Researcher: The target is a Bacillota protein of the glyoxalase/bleomycin resistance/dioxygenase superfamily. The site combines strands bearing aromatic and charged side chains with the loops around them.

The target sequence is: MKGYDNFFLPVGDLKQAGYYYGQMLGLDVKFDFSAKGMLAYRIGREEPAVILKDTSHFPIAQPAIWFLVDDARRKYNELREKGVAFNSEPFAIATGTAVEFEDPFGNRLGITDYIKR

The starting design, a 75-residue minibinder, is: SNHISKQTSINLFIIDFFRYIRELKKYISPKEIKKLFDEFEEVLDMVIAAPGDTSPIQDKFNNKLDKKLQKAKAQ

Modelled complex:
Amino acid sequence: MKGYDNFFLPVGDLKQAGYYYGQMLGLDVKFDFSAKGMLAYRIGREEPAVILKDTSHFPIAQPAIWFLVDDARRKYNELREKGVAFNSEPFAIATGTAVEFEDPFGNRLGITDYIKR
Amino acid sequence: SNHISKQTSINLFIIDFFRYIRELKKYISPKEIKKLFDEFEEVLDMVIAAPGDTSPIQDKFNNKLDKKLQKAKAQ
Repeated sequence: MKGYDNFFLPVGDLKQAGYYYGQMLGLDVKFDFSAKGMLAYRIGREEPAVILKDTSHFPIAQPAIWFLVDDARRKYNELREKGVAFNSEPFAIATGTAVEFEDPFGNRLGITDYIKR
Repeated sequence: SNHISKQTSINLFIIDFFRYIRELKKYISPKEIKKLFDEFEEVLDMVIAAPGDTSPIQDKFNNKLDKKLQKAKAQ
């Protein structure tokens, strides 16, 4: 794992969560799509964000952590050999390759890279 | 694949957008970047509201960003 890509967190009340993350934690808004149930907060100078998803708009939303890796296909193969159960084979996104899985405790995880295939 | 949930598709659309913006910031003005954020918000609204497969909408927008980045790099 090389780092984080983005964190997706469900919240029950986007206005209350906005107060908590913005006022109490002191994070700066990266973008505000609150009318569409999403609000993103910047993490320092890094490109990753904490992206809040309102469960009233996204009732099945789960916490998700996306990891940056240097080669998602290779990492997929390595982790699969260790017994990690992925949701699918790796698939293309516009800027690279991605694949999603769950840990044994029900937490949603993903790996992604910058290798277009 | 066809098993990617709409919520995962939206999450990855956001990830792609931030990656394009990070690269485009090296070449285009803050004013042009703001315009792309405004456009992304409009496209994202369509993607969220649409009842079916939104891949064509997302692909069209991502292709526009990719062309813009390639043109910027060629200058």

How do they meet?

Modeller: Every structure and binding effect described here is computed, not measured. The binder's first helix lies across target Phe8 and Trp66 and meets the loop from Ile93 to Thr95. Its second helix covers target Phe33, Lys36 and Met38, while its third reaches target Ala94 and Lys116. Each trial builds on the running best and is compared with it.

Researcher: What does I14F do in the first helix?

Modeller: Predicted affinity holds about level. Binder Ile14 rests against target Met38, and phenylalanine keeps that contact while adding target Phe33. Binder Leu44 loses its own contact with Met38, which may offset the gain. The starting design remains the running best.

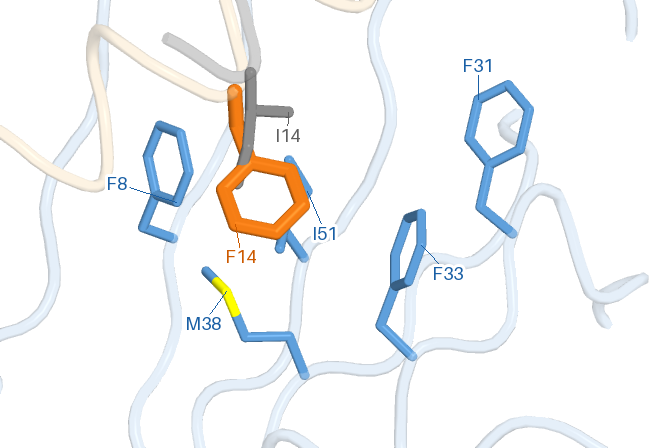
I14F near target Phe33 and Met38, with the old side chain gray, the new one orange and target residues blue. Each close-up shows one of several predicted models, with close polar atoms joined by dashes; the description keeps to bonds found in a majority of the models.

Researcher: And D16Q, in the same helix?

Modeller: It is predicted to weaken binding and is set aside. Binder Asp16 hydrogen-bonds to the backbone of target Ala94 and Thr95, and to the Thr95 side chain. Of those bonds, glutamine keeps only the one to Ala94. The shorter, charged aspartate probably fits this loop's hydrogen-bond donors better.

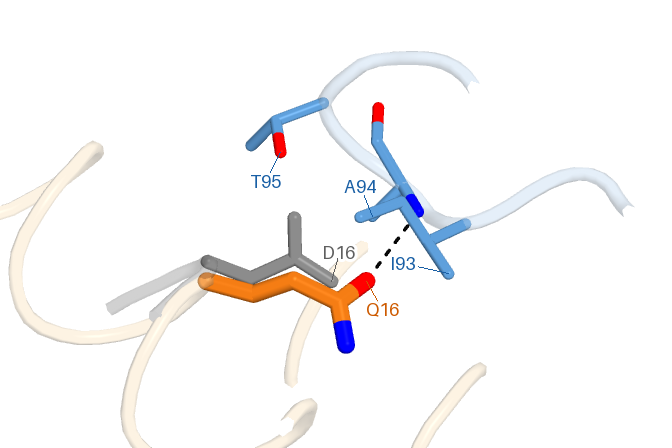
D16Q beside target Ile93, Ala94 and Thr95.

Researcher: What about D16L?

Modeller: This is a far poorer predicted binder, so Asp16 stays. No reliable bound arrangement emerges, leaving the new contacts unknown. A leucine side chain cannot form hydrogen bonds, so losing that attachment to the target loop is a plausible cause.

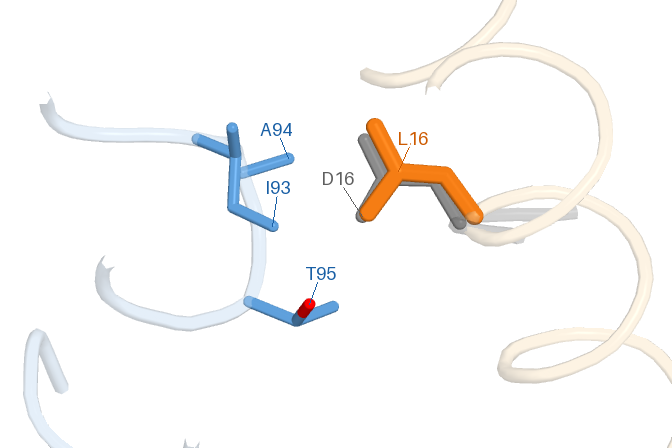
D16L with target Ile93, Ala94 and Thr95.

Researcher: How does L44Y fare in the second helix?

Modeller: It makes little difference to predicted binding and is not kept. Binder Leu44 touches target Phe33 and Met38, whereas tyrosine touches Phe33 and Lys36. With small gains and losses elsewhere, the larger ring seems to exchange contacts without improving the fit.

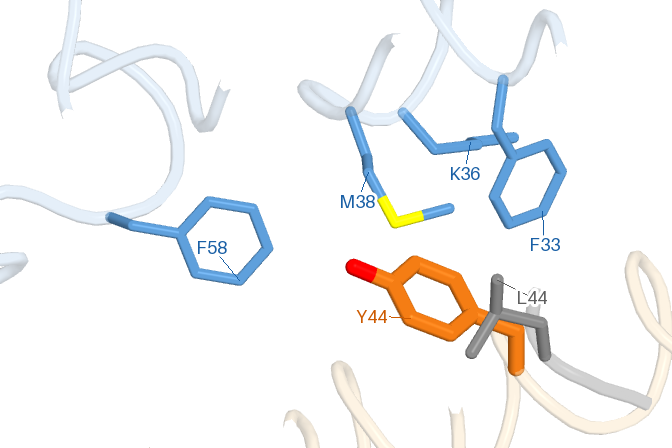
L44Y among target Phe33, Lys36, Met38 and Phe58.

Researcher: Back in the first helix, what follows from N11Y?

Modeller: The complex is predicted to be about as stable as before. Binder Asn11 touches target Phe8 and hydrogen-bonds to Lys53. Tyrosine bonds instead to target Asp5 and Asn6, and lies against Phe8, Ile51 and Trp66. Binder Ile15, however, loses contact with target Asp5 and Phe8, so the effects may cancel. Asn11 stays.

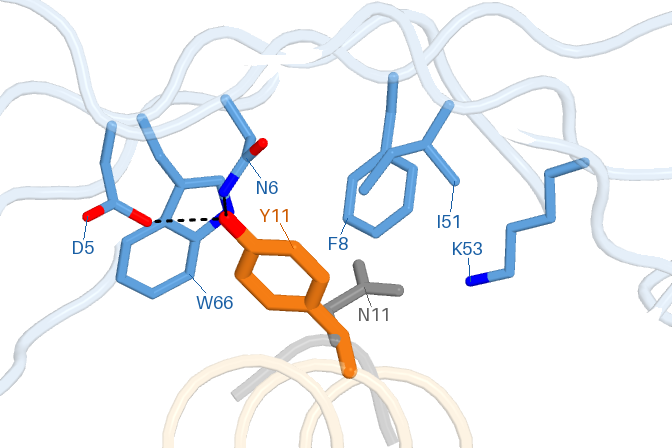
N11Y with target Asp5, Asn6, Phe8, Ile51, Lys53 and Trp66.

Researcher: What happens with R19N, further along that helix?

Modeller: Predicted affinity falls, and the mutation is dropped. Binder Arg19 forms a salt bridge with target Asp5 and hydrogen bonds to Thr95, Thr112, Tyr114 and the Asp113 backbone. Asparagine still touches Thr95 and Tyr114 but bonds only to Thr95. It is probably too short to reach the other partners.

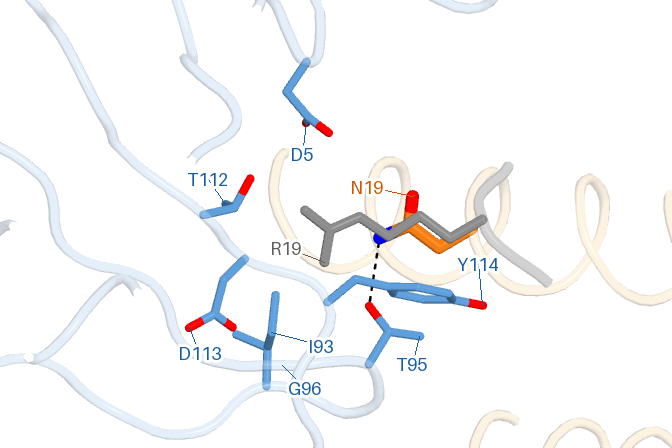
R19N near target Asp5, Thr95, Thr112, Asp113 and Tyr114.

Researcher: And its neighbour, with F18L?

Modeller: That is predicted to strengthen binding, and it becomes the running best. Binder Phe18 contacts target Lys30, Phe31 and Ile51, while leucine contacts only Phe31. The contacts alone do not explain the gain, though a smaller hydrophobic side chain may sit more comfortably here.

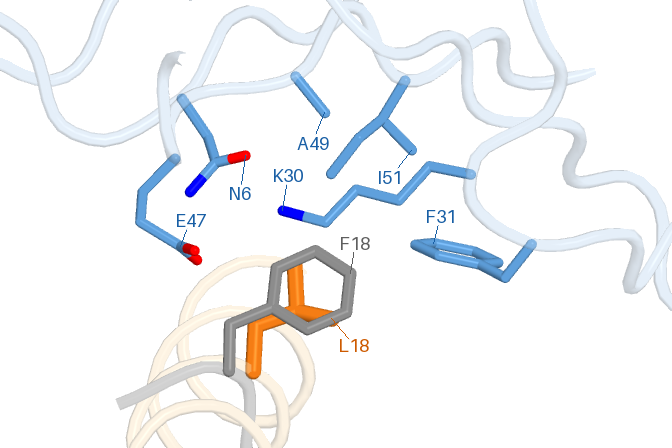
F18L beside target Lys30, Phe31 and Ile51.

Researcher: With Leu18 in the binder, what does Q7D do near the start of the first helix?

Modeller: Predicted affinity rises sharply, and the mutation is carried forward. Binder Gln7 merely touches target Ala61. Aspartate forms salt bridges with target Lys53 and Arg108, nestles against Ile60 and Ala61, and hydrogen-bonds to the Gln62 backbone. A compact negative side chain appears to complement this positively charged patch. Elsewhere, binder Glu41 gains a salt bridge with target Lys36, while binder Arg19 loses its bond to target Tyr114.

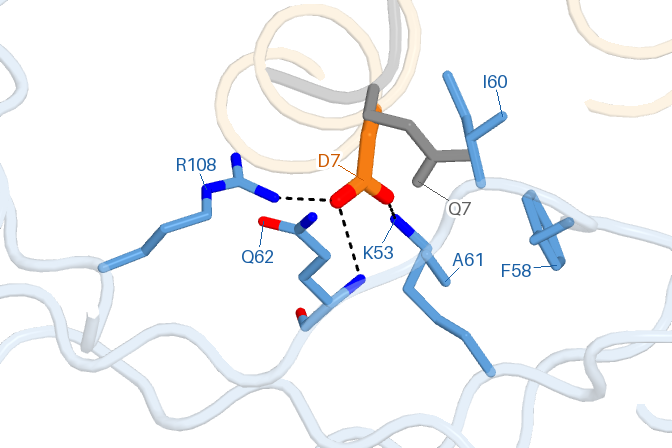
Q7D with target Lys53, Ile60, Ala61, Gln62 and Arg108.

Researcher: What about N11F, one turn along?

Modeller: It is predicted to destabilize the complex severely, so Asn11 is retained. Phenylalanine touches target Phe8, Met38, Lys53 and Phe58 but cannot make asparagine's hydrogen bond to Lys53. The binder shifts, and its Asp7 loses the salt bridge with that lysine. Since tyrosine is tolerated in the earlier design, ring size alone is an unlikely explanation. This position may need a group that can hydrogen-bond.

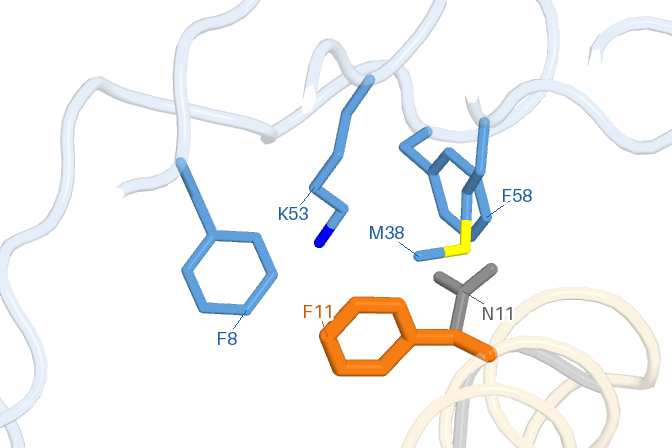
N11F, with the old binder laid onto the new pose, near target Phe8, Met38, Lys53 and Phe58.

Researcher: How does R19K compare?

Modeller: Predicted binding is essentially unchanged, and the running best keeps Arg19. Lysine lacks the salt bridge with target Asp5 but preserves the hydrogen bonds to Thr95, Thr112 and the Asp113 backbone. Taken with R19N, this suggests that a long, positive side chain reaching those partners matters more than the salt bridge itself.

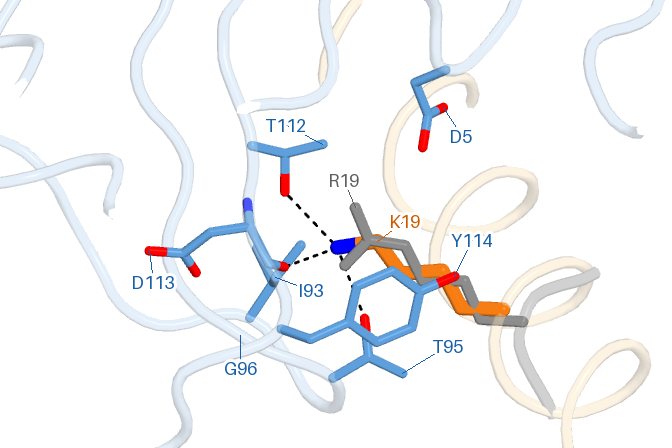
R19K near target Asp5, Thr95, Thr112 and Asp113.

Researcher: What if D7E and I14V in the first helix come with E41K and L44V in the second?

Modeller: Together they are expected to hurt badly, and none is kept. Binder Glu7 retains the salt bridge with target Lys53 but loses the links to Arg108 and the Gln62 backbone. Binder Val14 keeps target Met38 while giving up Phe8, Phe31 and Ile51. Reversing the charge at binder position 41 removes the salt bridge with target Lys36, and binder Val44 still touches Met38. Any of the losses could contribute, and this trial cannot separate them.

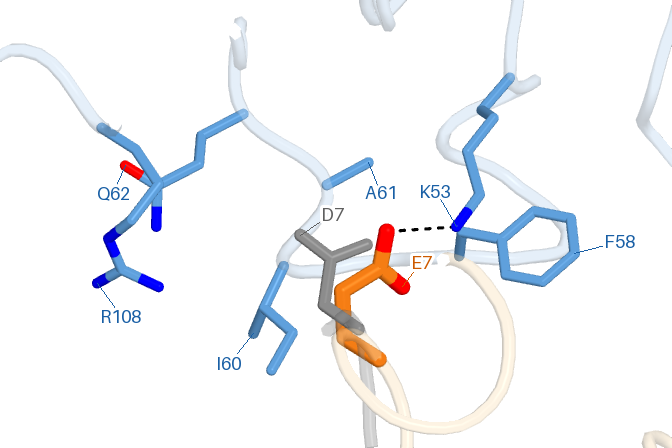
D7E beside target Lys53, Phe58, Gln62 and Arg108.

Researcher: And R19K combined with F40A and D45G in the second helix and D66E in the third?

Modeller: The combination is a better predicted binder, so all four enter the running best. Binder Lys19 again keeps arginine's hydrogen bonds without its salt bridge. Binder Ala40 still touches target Phe33, Gly45 only grazes target Lys36 where aspartate rested against it, and Glu66 preserves the salt bridge with target Lys116.

Binder Leu44 gains contacts with target Phe33, Lys36 and Phe58, although binder Glu41 loses its salt bridge. Smaller neighbours may let the second helix settle closer, but no single mutation can take the credit.

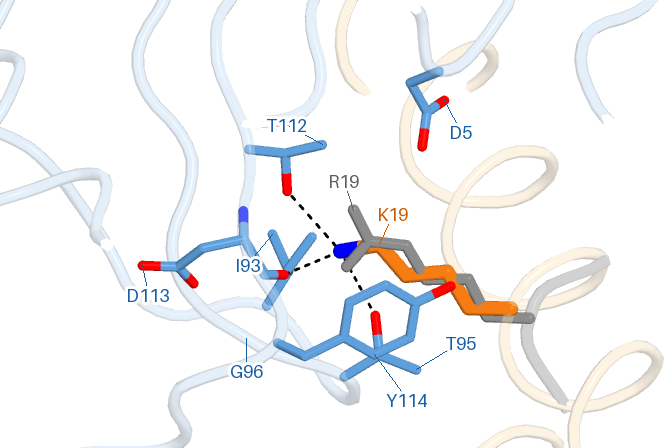
R19K with target Thr95, Thr112, Asp113 and Tyr114.

Researcher: From there, what does A40L do?

Modeller: It is expected neither to help nor to hurt, so binder Ala40 stays. Leucine touches target Phe33 as alanine does, while binder Leu44 loses that contact and binder Lys25 gains a salt bridge with target Glu47. Extra bulk here seems to bring no net benefit.

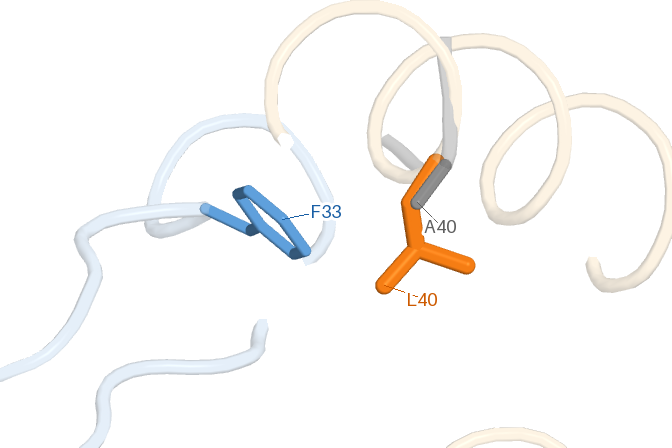
A40L beside target Phe33.

Researcher: And I48T, later in the second helix?

Modeller: Predicted affinity scarcely moves, and the mutation is not adopted. Binder Ile48 touches target Lys36 and Phe58, while threonine keeps only Phe58. That particular contact with Lys36 probably contributes little.

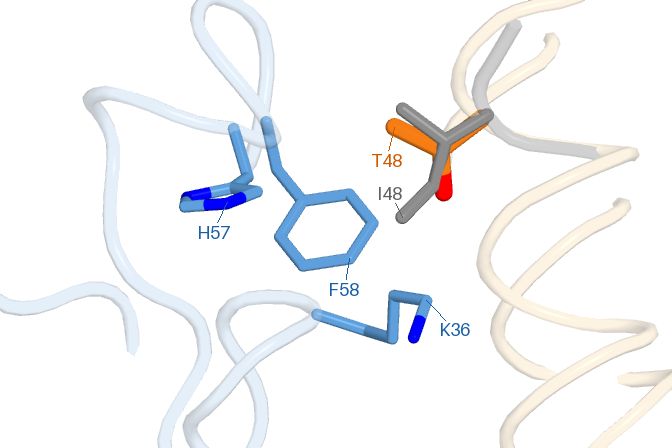
I48T near target Lys36, His57 and Phe58.

Researcher: What does I14V do by itself?

Modeller: It gives a comparable predicted binder, leaving Ile14 in place. Both side chains touch target Phe8 and Met38. Binder Asp7 also regains the salt bridge with target Arg108, which the running best now lacks. This argues against valine alone causing the large drop in the earlier combination, though the surrounding binder differs.

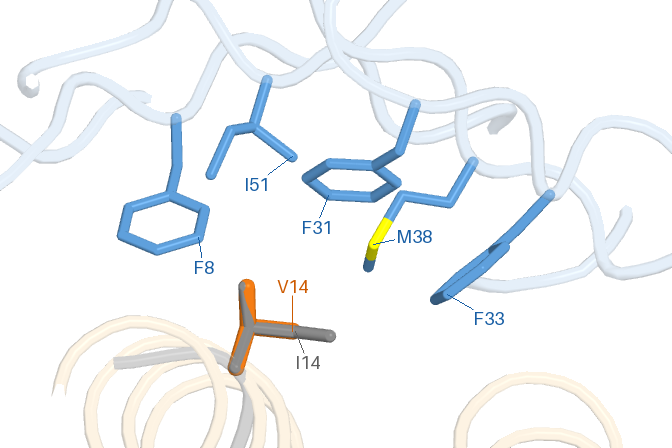
I14V among target Phe8, Phe31, Met38 and Ile51.

Researcher: How do D7E, D16F, K19W and I48T fare together?

Modeller: They are predicted to weaken binding and are set aside. Binder Glu7 keeps the salt bridge with target Lys53 but loses the bond to the Gln62 backbone. Binder Phe16 lies against target Ala94 and Thr95, and binder Trp19 against target Thr95, Tyr114 and Lys116, both without their predecessors' hydrogen bonds. Binder Thr48 again loses target Lys36.

Although binder Tyr20 gains a hydrogen bond to target Lys116, the lost bonds are a likely cause, with each mutation's share unknown.

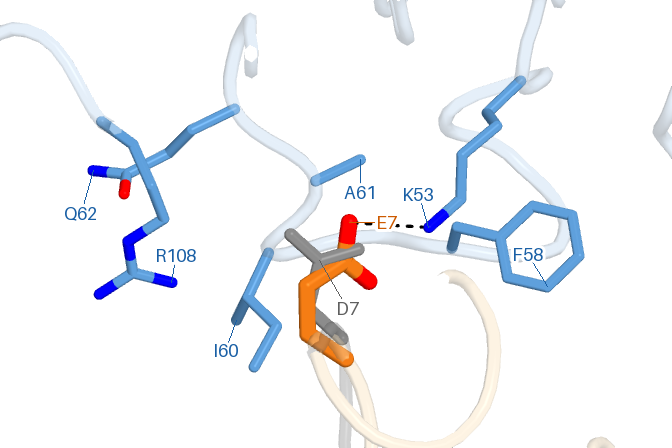
D7E with target Lys53, Ile60, Ala61 and Gln62.

Researcher: What about K19R and Y20F in the first helix, with F37Y and A40G in the second?

Modeller: Predicted stability is much the same, and the running best stands. Binder Arg19 restores the salt bridge with target Asp5. Binder Phe20 still touches target Ala94 and Thr95, and binder Tyr37 still touches target Phe31 and Phe33, while binder Gly40 hardly reaches Phe33. These modest changes seem tolerated as a group, though opposing effects could cancel.

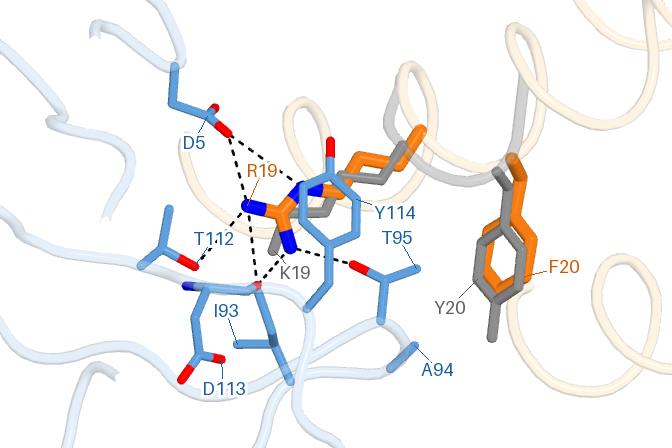
K19R and Y20F near target Asp5, Ala94, Thr95, Thr112 and Tyr114.

Researcher: Which design is best overall?

Modeller: The one carrying Q7D, F18L, R19K, F40A, D45G and D66E. It is a far better predicted binder than the start, and its interface is modelled with confidence.

Its sequence is: SNHISKDTSINLFIIDFLKYIRELKKYISPKEIKKLFDEAEEVLGMVIAAPGDTSPIQDKFNNKLEKKLQKAKAQ

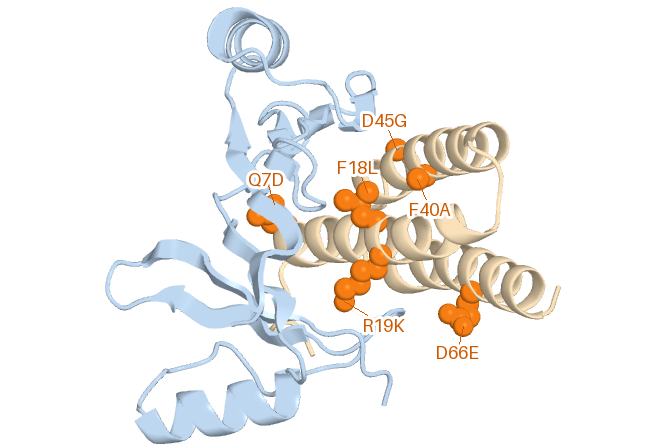
The whole final complex, with the target pale blue, the binder pale orange and side chains that differ from the start as orange spheres.

Researcher: What does this target want from a binder?

Modeller: The predictions favor a first helix with precisely placed polar groups. Binder Asp7 pairs with target Lys53 and the Gln62 backbone, and binder Asp16 holds the target loop at Ala94 and Thr95. Binder position 11 suits a hydrogen-bonding side chain, asparagine or tyrosine, while position 19 suits lysine or arginine, long enough to reach target Thr112 and Asp113.

Between these anchors, hydrophobic binder residues Leu12, Ile14, Ile15 and Leu18 cover target Phe8, Phe31, Met38 and Trp66, with leucine preferred to phenylalanine at 18. The second helix, facing target Phe33, Lys36 and Phe58, is more tolerant at binder positions 40, 44 and 48. Small residues at 40 and 45 are favored only as part of a combination.

The predictions argue against replacing binder Asp16, shortening position 19 to asparagine or putting phenylalanine at 11. Glutamate at 7 is also suspect, though it appears only alongside other mutations. Above all, they discourage giving up well-placed hydrogen bonds for hydrophobic bulk.